A binder at this site on the cyanobacterial ribonuclease VapC faces mixed chemistry: phenylalanines and aliphatic side chains lie among glutamates and arginines on a largely helical surface. Covering nonpolar groups is generally favorable, whereas taking water from a charge costs energy unless a polar partner replaces it. Structures and binding effects here all come from computational prediction, and none is measured.

Target: MTTAFRCVVDASVAIKQFIRDPLSEKTIELFALLVEPETEFLVPDLFYIEMANILWKYLRAGQLTARQVQEALTFLEGYPLWVFSTVPLMREAVNLGIAYNLTAYDGSYVALAKRLDAPLLTLDRKLFEALATSSLAVFWFDDFPIP

Starting nanobody: QVQLVESGGGLVQAGGSLRLSCAASGRTSSLNTMGWFRQAPGKEREIVGAINWRIGSTYYADSVRGRVTISRDYAQNTVYLQMNSLKPEDTAVYYCAALKRPLISSLTPENPDVYWGQGTQVTVSS

Numbering is sequential along each chain, not an antibody scheme. Initially, the binder's CDR1 loop meets target Glu25 and Glu29, CDR2 gathers around target Phe75, and CDR3 reaches target Phe18 and Glu71. Each trial mutates the baseline, the best binder so far.

## Trial 1: position 101

The predicted interaction between the target and the p.Arg101Leu variant suffers greatly. Arg101 only grazes target Gln17, Phe18, Ile19, Arg20 and Ile28, and the variant cannot be placed reliably. Such light contacts do not explain so large a loss.

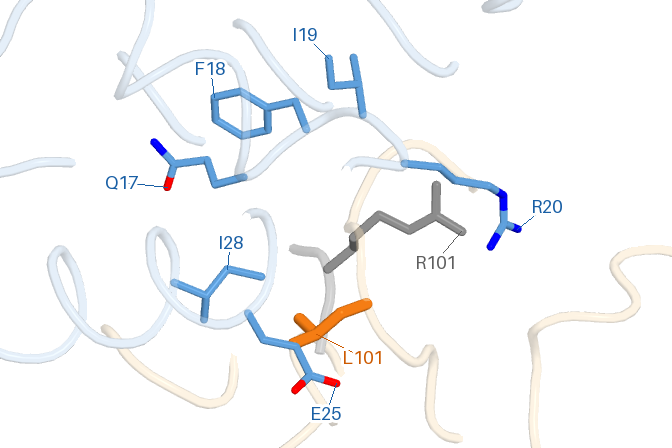
Mutation p.Arg101Leu, with the old side chain gray, the new one orange, and target residues including Phe18 and Arg20 blue. In every panel, a dashed line is a polar contact in that particular model; only those that persist from model to model count as bonds in the text.

## Trial 2: position 105

With p.Ser105Gly applied, binding is predicted to be sharply reduced. Ser105 hydrogen-bonds to target Glu71 through both backbone and side chain. Glycine removes the hydroxyl and loosens the backbone, which may be why no dependable complex emerges.

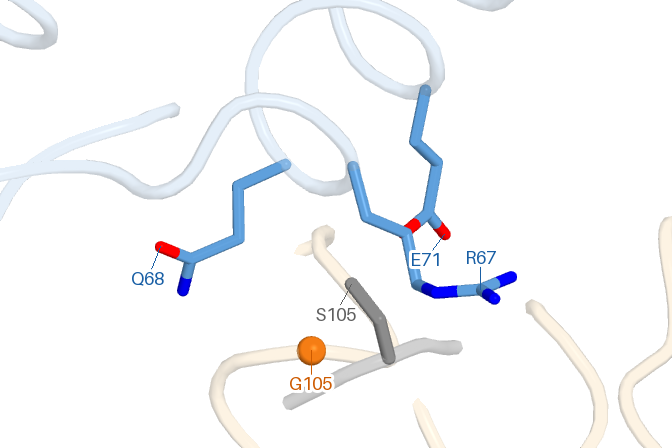
Mutation p.Ser105Gly beside target Arg67, Gln68 and Glu71.

## Trial 3: positions 29, 54 and 102

Against the baseline, p.Ser29Leu + p.Arg54Leu + p.Pro102Met is computed to bind far more weakly. Originally, Ser29 brushes target Ala32, Arg54 lies against target Ala32, Phe75 and Tyr79, and Pro102 touches target Phe18 and Phe75. The variant's placement is uncertain, and no single mutation can be blamed.

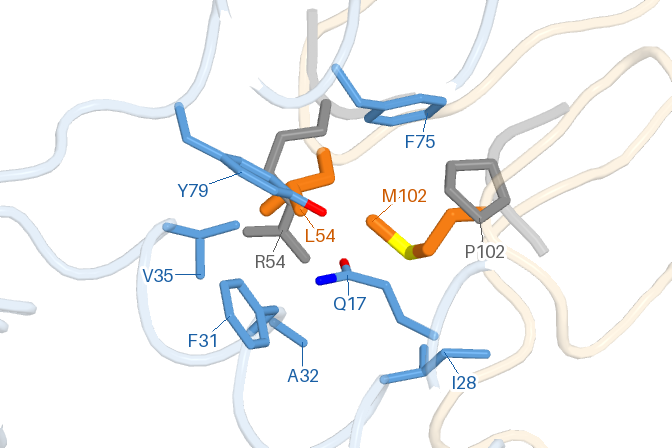
Mutations p.Arg54Leu + p.Pro102Met near target Ala32, Phe75 and Tyr79.

## Trial 4: positions 29, 100 and 101

The combination p.Ser29Lys + p.Lys100His + p.Arg101Leu makes the nanobody bind better in the prediction and becomes the baseline. Lys29, like the serine, skims target Ala32. His100 stays against target Glu25, exchanging a salt bridge for a hydrogen bond. Leu101 replaces arginine's glancing contacts with nonpolar packing on target Phe18.

The same leucine alone is harmful in trial 1, so its effect evidently depends on the accompanying mutations.

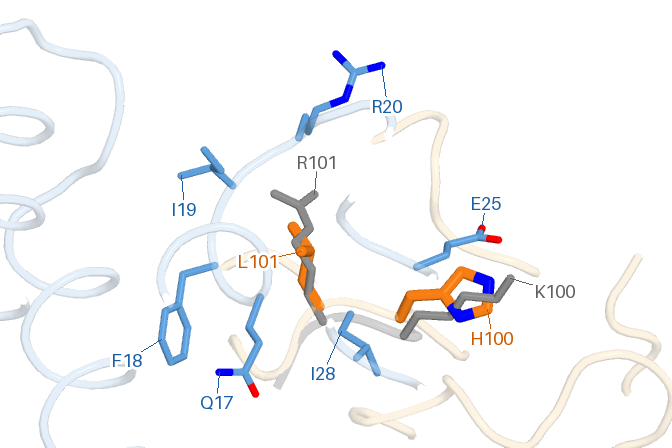
Mutations p.Lys100His + p.Arg101Leu near target Phe18 and Glu25.

## Trial 5: position 30

With p.Ser30Thr in place, the binder is predicted to outbind the baseline, and the mutation is kept. Ser30 touches target Ile28, while threonine also reaches target Glu29. Its added methyl group probably improves the fit, even though binder His100 loses target Glu25 and binder Arg54 leaves target Ala32.

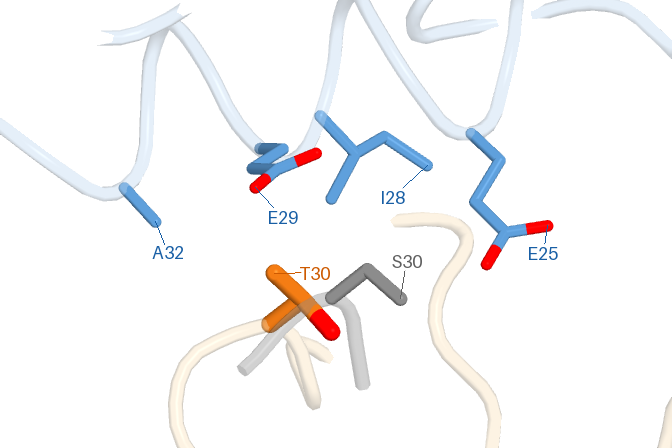
Mutation p.Ser30Thr beside target Ile28 and Glu29.

## Trial 6: position 103

The modelled interaction is essentially unaffected by p.Leu103Tyr, so leucine stays. Leu103 nestles among target Phe18, Gln68, Glu71 and Ala72. Tyrosine keeps these partners, adds target Leu64 and hydrogen-bonds to the backbone of target Phe18. There seems to be room for a ring, but the extra contacts bring no clear advantage.

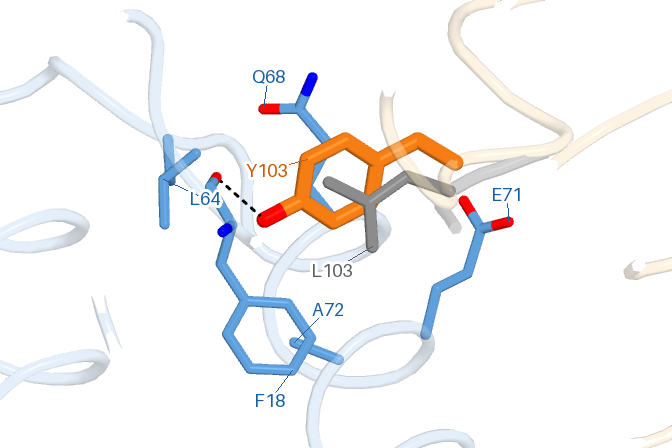
Mutation p.Leu103Tyr among target Phe18, Leu64, Gln68, Glu71 and Ala72.

## Trial 7: positions 30, 103 and 106

With p.Thr30His + p.Leu103Arg + p.Ser106Thr applied, expected binding is greatly reduced. No credible arrangement replaces the packing of Thr30 and Leu103 or the hydrogen bond from Ser106 to target Gln68. Burying a charge in leucine's place could be costly, although this trial does not isolate it.

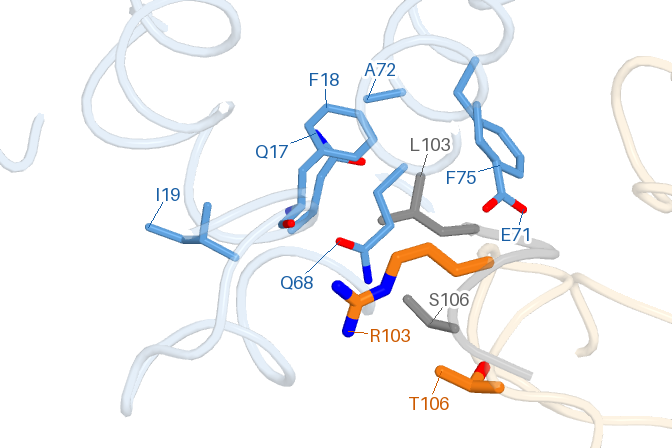
Mutations p.Leu103Arg + p.Ser106Thr near target Phe18, Gln68 and Glu71.

## Trial 8: position 102

Compared with the baseline, p.Pro102Val gives far weaker predicted binding. Valine retains proline's contacts with target Phe18 and Phe75 and adds packing and a backbone hydrogen bond with target Gln17. Elsewhere, binder Lys29 and His100 gain polar contacts, but binder Ile55 loses target Thr74 and Gly78. Proline's rigid ring may hold a loop shape that suits the wider interface.

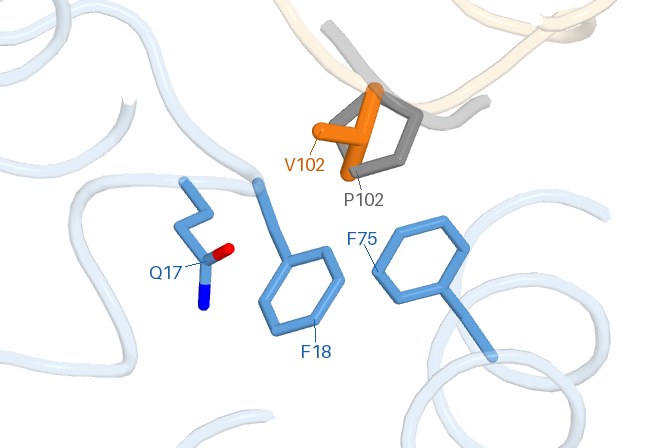
Mutation p.Pro102Val beside target Gln17, Phe18 and Phe75.

## Trial 9: positions 54, 101 and 104

Together, p.Arg54Leu + p.Leu101Ile + p.Ile104Pro make the nanobody a worse predicted binder. Leu54 keeps target Phe75 and adds target Tyr79, but Ile101 loses the packing on target Phe18. Pro104, lacking an amide hydrogen, touches target Glu71 without the former backbone hydrogen bond. Either loss could contribute.

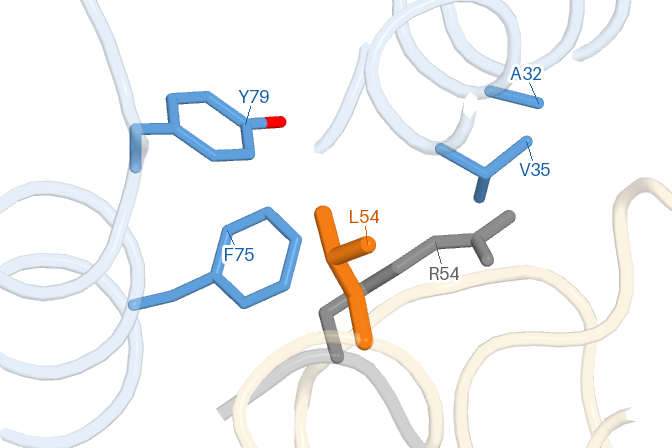
Mutation p.Arg54Leu near target Phe75 and Tyr79.

## Trial 10: position 105

With p.Ser105Ile in place, the binder is computed to fall far below the baseline. Ser105 rests against target Arg67 while bonding to target Glu71, and the variant finds no convincing position. Since both glycine and isoleucine fare badly, the missing hydroxyl is a likely common cause.

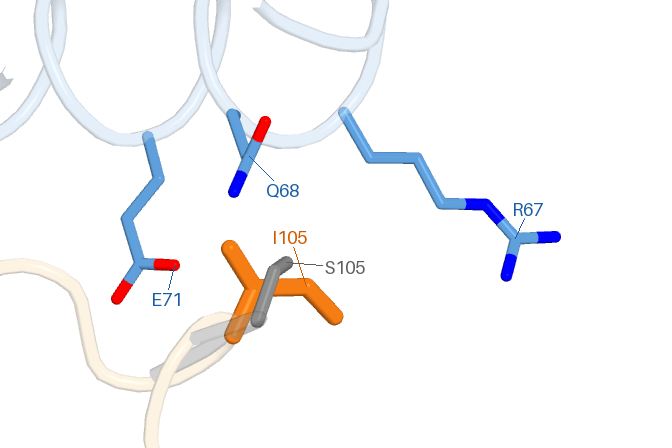
Mutation p.Ser105Ile beside target Arg67, Gln68 and Glu71.

## Trial 11: position 103

The predicted interaction of the p.Leu103Gly variant with the target suffers severely. Glycine removes the side chain between target Phe18, Gln68, Glu71 and Ala72, leaving the binding geometry unresolved. Given that tyrosine is tolerated, this space probably needs filling, though added flexibility may also hurt.

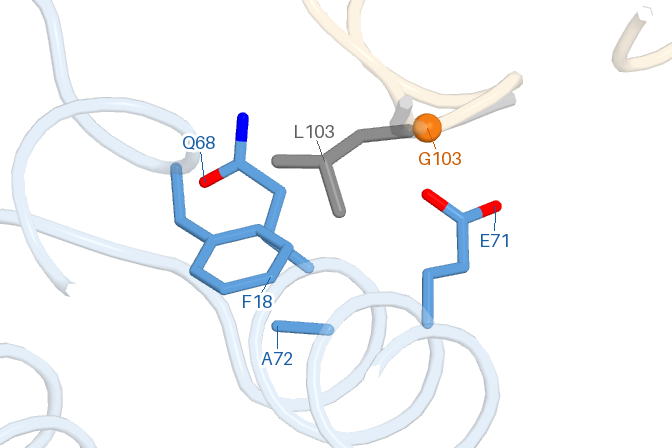
Mutation p.Leu103Gly among target Phe18, Gln68, Glu71 and Ala72.

## Trial 12: positions 54, 55 and 103

With p.Arg54Thr + p.Ile55Leu + p.Leu103Ile applied, modelled binding is reduced. Thr54 still touches target Phe75, but Leu55 loses target Thr74 and Ile103 loses target Phe18. Leucine and isoleucine differ only in branching, so shape may matter here, although the three effects cannot be separated.

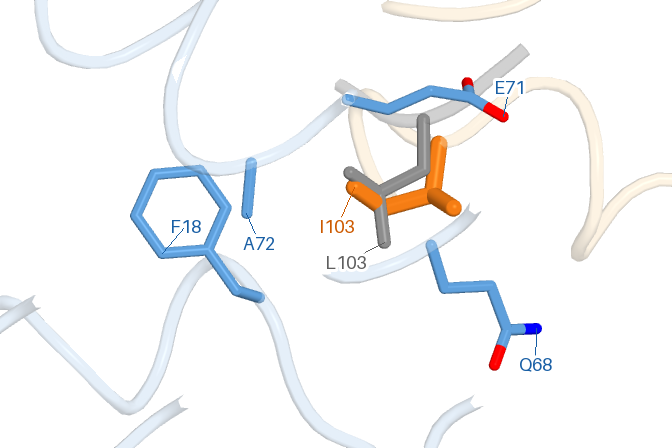
Mutation p.Leu103Ile among target Phe18, Gln68, Glu71 and Ala72.

## Trial 13: positions 30, 54 and 113

Relative to the baseline, p.Thr30Ile + p.Arg54Gln + p.Asp113Tyr has much weaker computed binding. Beforehand, Thr30 meets target Ile28 and Glu29, Arg54 meets target Phe75, and Asp113 forms a salt bridge with target Arg20. Neutral tyrosine cannot preserve that charge pair, but with three mutations and no trustworthy complex, the cause remains open.

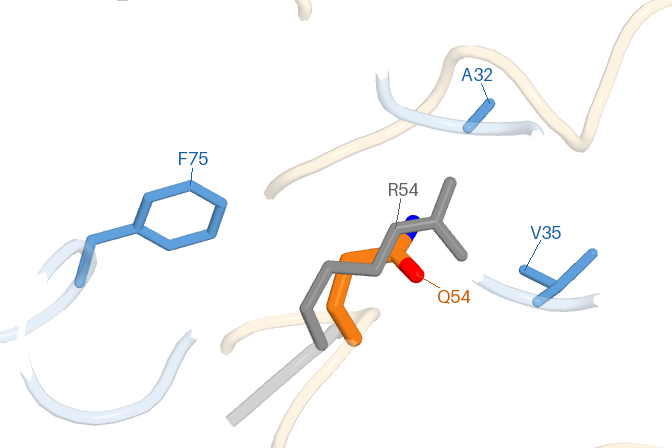
Mutation p.Arg54Gln near target Ala32, Val35 and Phe75, with the variant overlaid on the baseline's pose.

## Trial 14: position 101

The mutation p.Leu101Met makes the nanobody bind better in the prediction and is carried forward. Methionine preserves leucine's contact with target Phe18 and extends to target Ile19. Its longer, flexible, unbranched chain plausibly follows this nonpolar patch more closely.

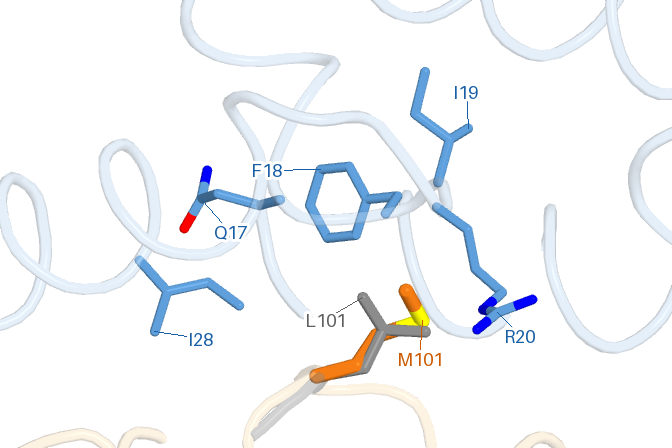
Mutation p.Leu101Met beside target Phe18 and Ile19.

## Trial 15: position 101

With p.Met101Trp in place, the binder is expected to roughly match the baseline, so methionine stays. Tryptophan keeps target Phe18 and Ile19 and spreads onto target Gln17, Arg20, Ser24 and Ile28. Meanwhile, binder Ser106 loses its hydrogen bond to target Gln68, perhaps offsetting the broader packing.

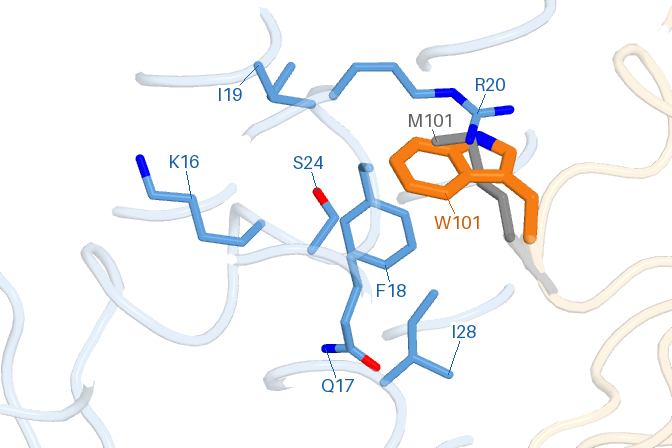
Mutation p.Met101Trp among target Gln17, Phe18, Ile19, Arg20, Ser24 and Ile28.

## What the target favors

The best design carries p.Ser29Lys + p.Ser30Thr + p.Lys100His + p.Arg101Met. It is predicted to bind far better than the starting nanobody, with a confidently modelled interface.

Final nanobody: QVQLVESGGGLVQAGGSLRLSCAASGRTKTLNTMGWFRQAPGKEREIVGAINWRIGSTYYADSVRGRVTISRDYAQNTVYLQMNSLKPEDTAVYYCAALHMPLISSLTPENPDVYWGQGTQVTVSS

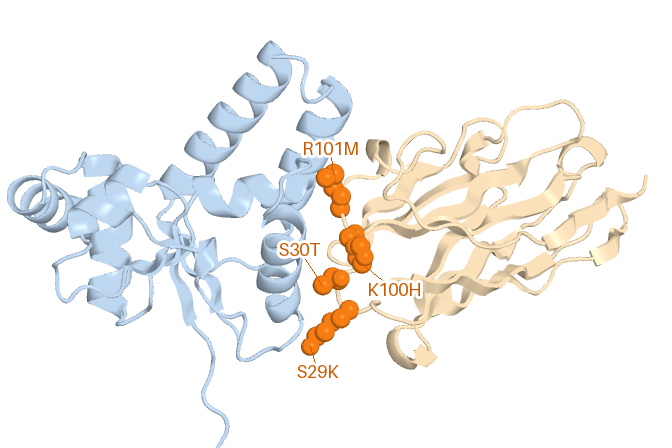
The final complex, with the target pale blue, the binder pale orange, and side chains that differ from the start as orange spheres.

The predictions favor well-shaped nonpolar cover over target Phe18 and Phe75. On the binder, that means methionine or tryptophan at 101 (tested only alongside Lys29, Thr30 and His100), proline at 102, and leucine or tyrosine at 103, with Ile55 packing from CDR2. Threonine at 30 suits target Ile28 and Glu29.

Among polar contacts, the clearest preference is for binder Ser105 facing target Glu71. The binder's backbone bond from 104 to that glutamate, and its Asp113 bridge to target Arg20, also look worth keeping, although neither is tested alone.

The predictions disfavor removing the hydroxyl at 105, emptying position 103 or exchanging Pro102 for valine, and larger rings add contacts without a clear gain.